Student: The target is a VRR-NUC domain-containing protein from a Caulobacteraceae bacterium: MGRAENIVTRSVEAGLSLVYGQRAVVVRVQAGSFSVGNRFIRGAEAGTADLIGVVDGIPVAIEVKTRTGRQTDTQREWAERWTDAGGLYVLARSATEALEAIAHAADRRRV

The starting nanobody, numbered sequentially, is: QVQLVESGGGLVQPGRSLRLSCAASGYDFDIFAMAWYRQAPGKQRELVASITEYGSTKYADSVKGRFTISRDNGKNTVYLQMNSLKPEDTAVYYCNVRFSRYWGQGTQVTVSS

The predicted pose of the binder on its target:
Amino acid sequence: MGRAENIVTRSVEAGLSLVYGQRAVVVRVQAGSFSVGNRFIRGAEAGTADLIGVVDGIPVAIEVKTRTGRQTDTQREWAERWTDAGGLYVLARSATEALEAIAHAADRRRV
Amino acid sequence: QVQLVESGGGLVQPGRSLRLSCAASGYDFDIFAMAWYRQAPGKQRELVASITEYGSTKYADSVKGRFTISRDNGKNTVYLQMNSLKPEDTAVYYCNVRFSRYWGQGTQVTVSS
């Protein structure tokens, strides 16, 4: 994840914390595999969203992008699996976009 | 703790202008979209205008071309410039952190002959 995406991720986390507090339990996910010294660590499946958790009772996966970033094929495939399982998948370029998507999903579930 | 304090409301004649201010504190103002809502007696609160953290704006149809929302991140303040005021603009105006439960106490705007 690049520096600009890290800034967006932190903004989304701050937004969820401010608006939902204890009603949001969300963790940051490391996809793929990586090395720490001479150790090889297997991370989450390729295409996994950057943030995963539950927000106000809604299973949420949030993929963070910069303004020009686009979803990869692997991310799109993962997003479809998440959605088919009943979760809300959000592609967010700001805290506001994530909050908006979650608010809209909450409204639909309360109808 | 989040605080939003509106000011600038008052009684004005139709066709006149007012500028509302909302001073924000207790959170990272720069990363959130802000909005103005209004509520007239006996009516539901309605969105008037919103402004994203990047400066992009949206307006209710009833105020387009007359109202301008803006923000000054250096002062943690959002503004609503209200021109060509009409009696139907009479309401309590509220500042809000978009998609949150954080609201100001409101400022009364009355447009009357």

Tutor: Every structure and binding effect here is computed rather than measured.

Student: What does F32L+Y54D do?

Tutor: Predicted affinity rises, making this candidate the current lead. In CDR1, F32 lay against the target's G15, L18 and L99, which the smaller leucine only grazes. In CDR2, Y54 leaned on the target's R67, and aspartate offers a complementary charge but little contact. Neither swap can take the credit alone.

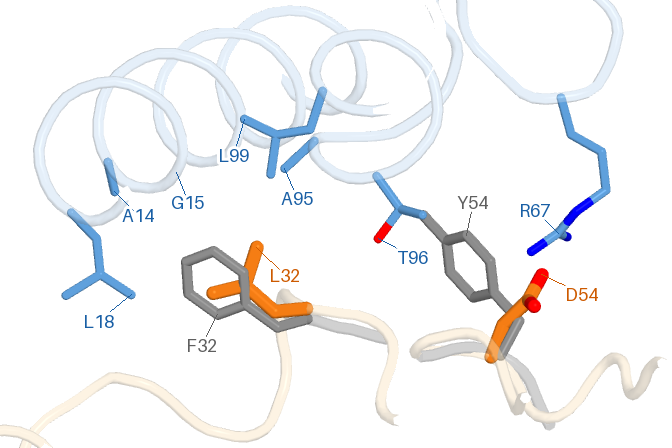
F32L+Y54D near target G15, L18, R67 and L99, with old side chains gray, new ones orange and target residues blue. Only one of the repeated predictions is pictured each time, with dashes for its possible hydrogen bonds; only those that persist from model to model count as bonds in the text.

Student: And Y102N, in CDR3?

Tutor: The modelled interaction gets weaker. Tyrosine rested on the target's L18 and hydrogen-bonded to its backbone, whereas asparagine hardly reaches it. Binder V2 and L32 gain contact with L18, but F99 loses the target's T96 and S100 loses its V19.

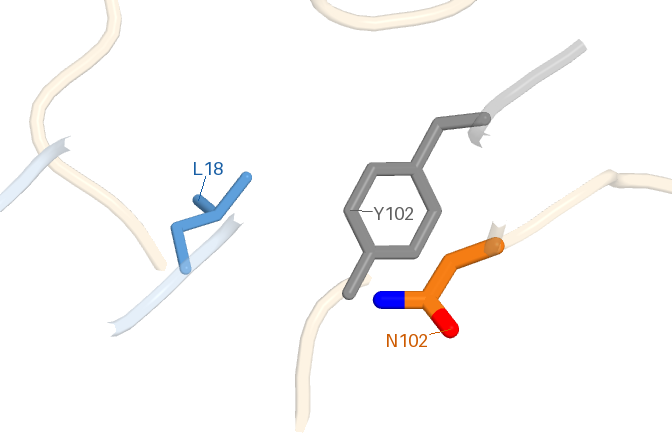
Y102N beside target L18.

Student: What about F99Y, also in CDR3?

Tutor: Predicted affinity is essentially unchanged, so the current lead stays. Phenylalanine covered the target's helical residues T96, L99, E100 and A103. Tyrosine gains a hydrogen bond to E100 but loses T96, perhaps an even trade.

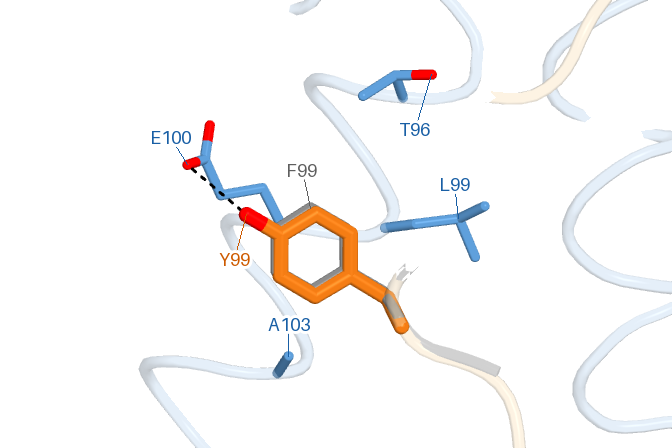
F99Y with target T96, L99, E100 and A103.

Student: How does E53N fare in CDR2?

Tutor: It is predicted to impair binding. Glutamate hydrogen-bonded to the target's S94 and T96, while the shorter, neutral asparagine just brushes S94. Reach, charge or both probably matter.

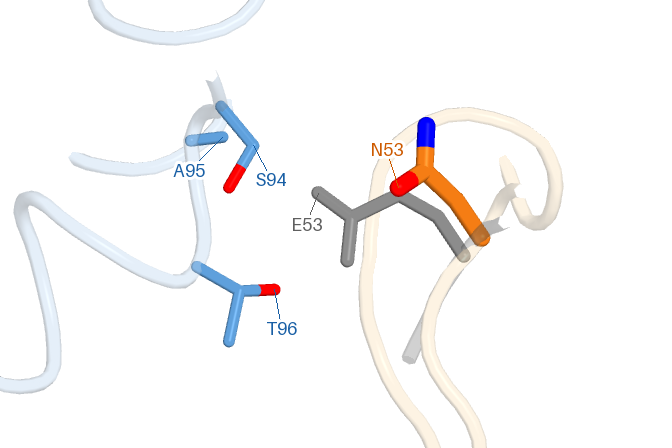
E53N near target S94 and T96.

Student: What happens with F99S?

Tutor: Predicted affinity falls sharply, and no reliable binding arrangement emerges. Serine presumably cannot replace the broad ring surface that covered the target's T96, L99, E100 and A103.

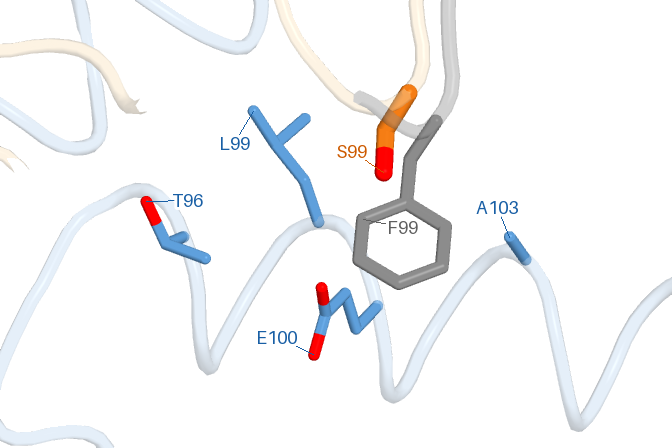
F99S with target T96, L99, E100 and A103.

Student: And S100K?

Tutor: Predicted affinity is much lower. Serine sat against the target's V19, and with lysine the nanobody's placement becomes uncertain. A long, charged chain may fit poorly against that hydrophobic residue.

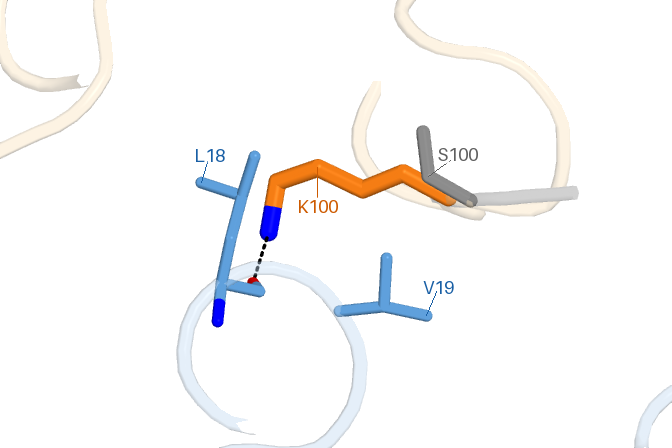
S100K near target L18 and V19.

Student: What comes of Y27P+D54S+R101V?

Tutor: The modelled interaction gets far weaker, with no dependable docking. The swaps remove a ring from the target's L18, a negative charge near its R67 and an arginine that hydrogen-bonded to its V19 backbone. Proline could also distort CDR1, but the causes cannot be separated.

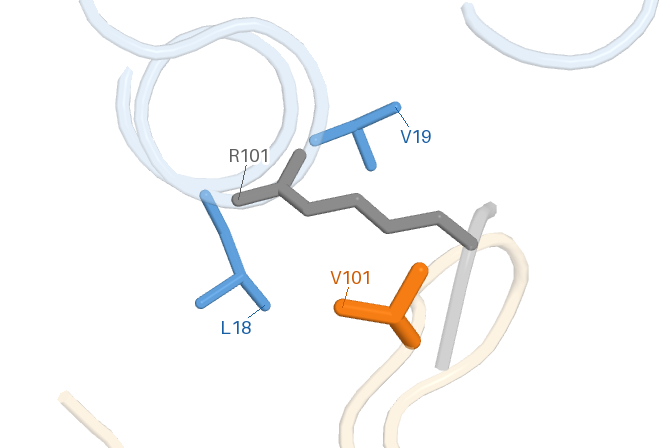
R101V near target L18 and V19.

Student: And E53D+D54N+Y102D?

Tutor: Predicted affinity decreases steeply, leaving the complex poorly defined. Shortening E53 may break its bonds to the target's S94 and T96, D54N neutralizes the charge near R67, and Y102D replaces the ring on L18 with an acid. Any of these could contribute.

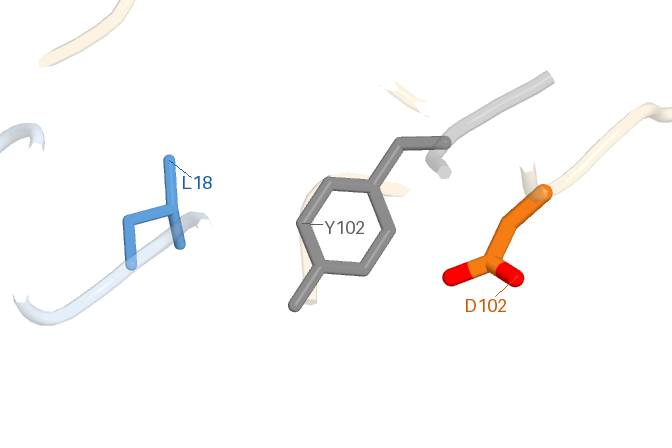
Y102D beside target L18, with the variant laid onto the earlier design's pose.

Student: What does R101T do?

Tutor: Predicted affinity holds about level, and the current lead stands. Arginine's hydrogen bond to the target's V19 backbone disappears, and threonine makes no lasting contact. That bond seems dispensable.

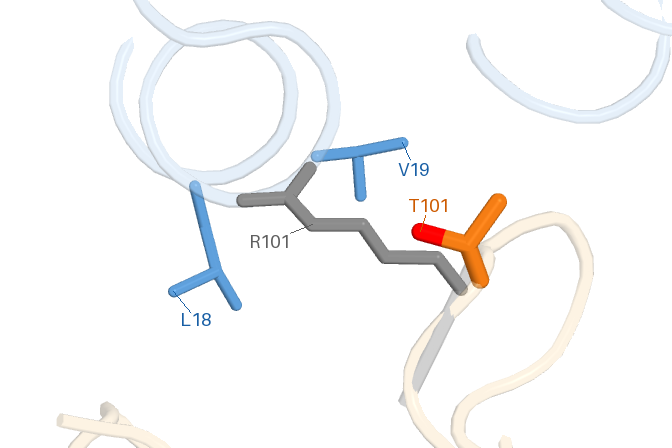
R101T near target L18 and V19.

Student: How about F99Y+S100T?

Tutor: The modelled interaction is about as strong as before, so the pair is not adopted. Tyrosine touches the target's T96, L99 and E100 and hydrogen-bonds to E100, but loses A103. Threonine meets the target's V19 as serine did.

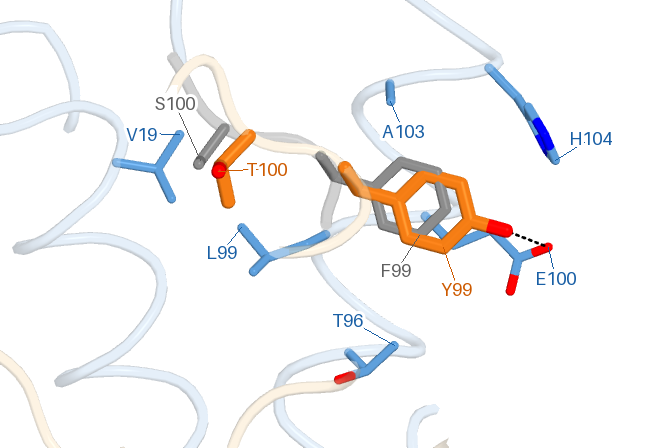
F99Y+S100T with target V19, T96, L99, E100 and A103.

Student: And I31L, in CDR1?

Tutor: Predicted affinity falls a long way. Isoleucine touched the target's S11, while leucine spreads across R10, S11 and A14 and adds a backbone hydrogen bond to S11. However, binder A33 loses its contact and backbone hydrogen bond with the target's T96, and F99 loses A103. The different branching may shift the nanobody, trading useful contacts for poorer ones.

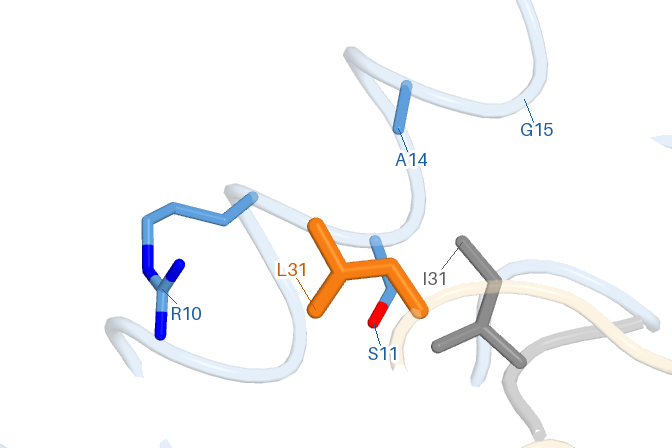
I31L with target R10, S11 and A14.

Student: What about I31E+R101V?

Tutor: This candidate is predicted to impair binding severely, and it has no convincing placement. A charge replaces the isoleucine on the target's S11, and the bond to the V19 backbone goes. Since R101T lost that bond harmlessly, I31E is the likelier cause, though valine may have its own cost.

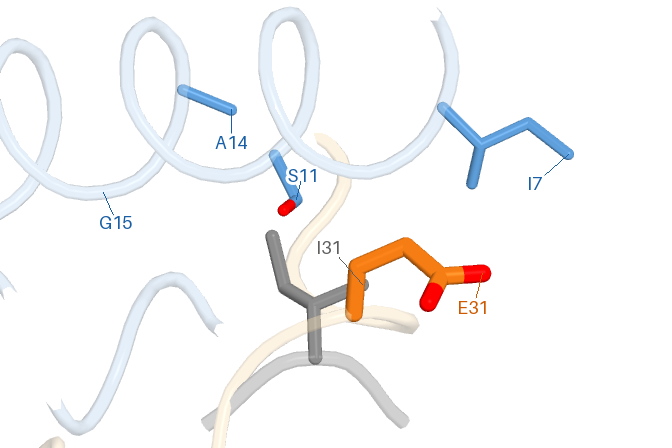
I31E near target S11, A14 and G15.

Student: What does F99Y+S100T+Y102F give?

Tutor: Predicted affinity increases, and this becomes the current lead. Y99 hydrogen-bonds to the target's E100, and T100 stays on V19. F102 gives up the hydrogen bond to the target's L18 backbone but contacts both L18 and V19, while binder V2 also reaches L18. F99Y+S100T alone was neutral, so Y102F makes the difference in this combination, probably because a nonpolar ring suits that hydrophobic patch.

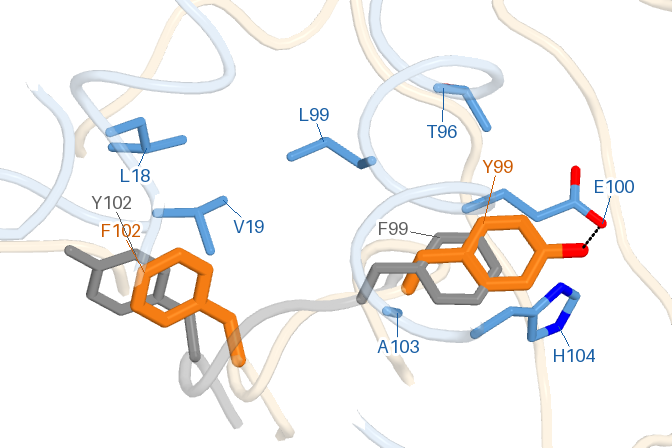
F99Y and Y102F with target L18, V19, T96, L99 and E100.

Student: And Y99R?

Tutor: The modelled interaction gets much weaker. Arginine forms a salt bridge with the target's E100 but abandons T96 and L99. Binder I31 gains the target's A14, yet V2 loses L18, F102 loses V19, and a salt bridge between D54 and the target's R67 breaks. Charge pairing apparently cannot substitute for the ring.

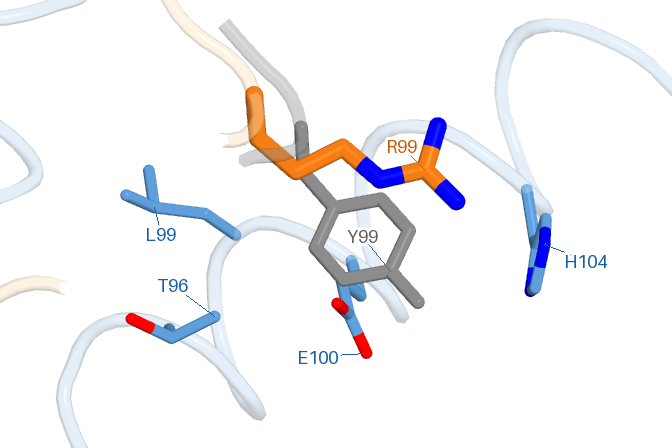
Y99R with target T96, L99 and E100.

Student: How does F102N do?

Tutor: Predicted affinity is far lower, and no trustworthy complex forms in the prediction. Asparagine is probably too small and polar to cover the target's L18 and V19 as phenylalanine did, which echoes Y102N.

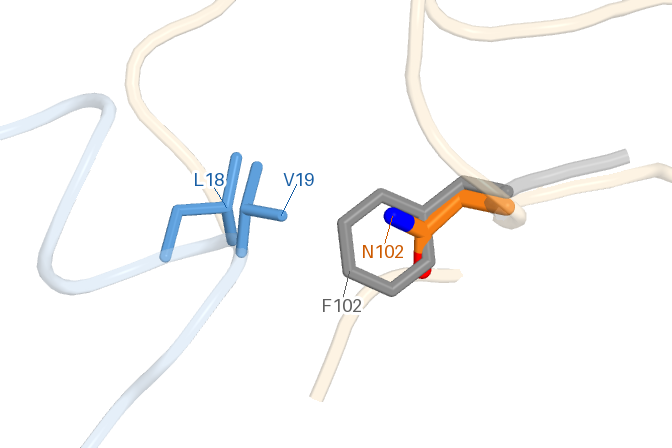
F102N beside target L18 and V19.

Student: What about R98P, in CDR3?

Tutor: It is predicted to improve binding and joins the current lead. Neither residue steadily touches the target, so direct contacts do not explain it. Binder I31 gains the target's A14 and Y99 gains A103, while F102 loses V19. Proline restricts the backbone and may hold CDR3 in a favorable shape.

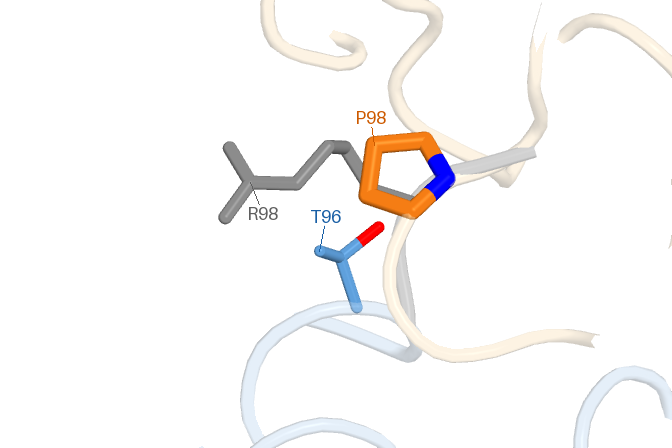
R98P near target T96.

Student: And I31E+Y99N?

Tutor: Predicted affinity decreases drastically, with the docking left unresolved. Isoleucine's contacts with the target's S11 and A14 give way to a charged side chain, and the ring spanning T96, L99, E100 and A103 shrinks to an amide. Both plausibly hurt, but their shares are unknown.

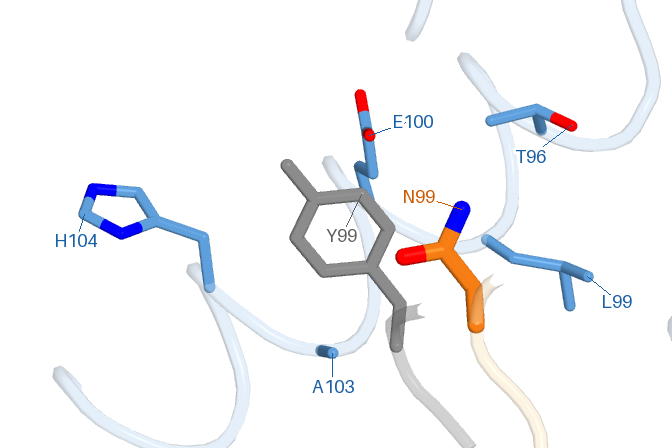
Y99N with target T96, L99, E100 and A103.

Student: Which design comes out best overall?

Tutor: The one carrying F32L+Y54D+R98P+F99Y+S100T+Y102F, with a confidently modelled interface and far higher predicted affinity than the start: QVQLVESGGGLVQPGRSLRLSCAASGYDFDILAMAWYRQAPGKQRELVASITEDGSTKYADSVKGRFTISRDNGKNTVYLQMNSLKPEDTAVYYCNVPYTRFWGQGTQVTVSS

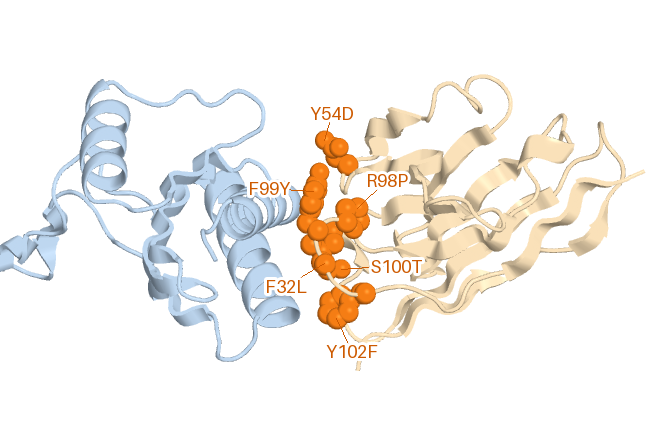
The whole final complex, with the target pale blue, the binder pale orange and side chains that differ from the start as orange spheres.

Student: What does this target want from a binder?

Tutor: The predictions favor covering two helical patches. One takes an aromatic ring at binder position 99, phenylalanine or tyrosine, across the target's T96, L99, E100 and A103. The other, the target's L18 and V19, suits phenylalanine at binder position 102 and a small serine or threonine at 100, with V2 and Y27 also on L18.

Around these, they favor isoleucine at binder position 31 against the target's S11 and A14, and glutamate at 53 bonding to S94 and T96, with binder A33's backbone also holding T96. Proline at 98 seems to help indirectly, L32 and D54 are supported only as a pair, and 101 tolerates threonine.

They disfavor replacing the rings at 99 or 102 with small polar residues, arginine at 99, lysine at 100, asparagine at 53, and even the conservative leucine at 31. A new salt bridge or hydrogen bond is no predicted gain here if it displaces the established contacts.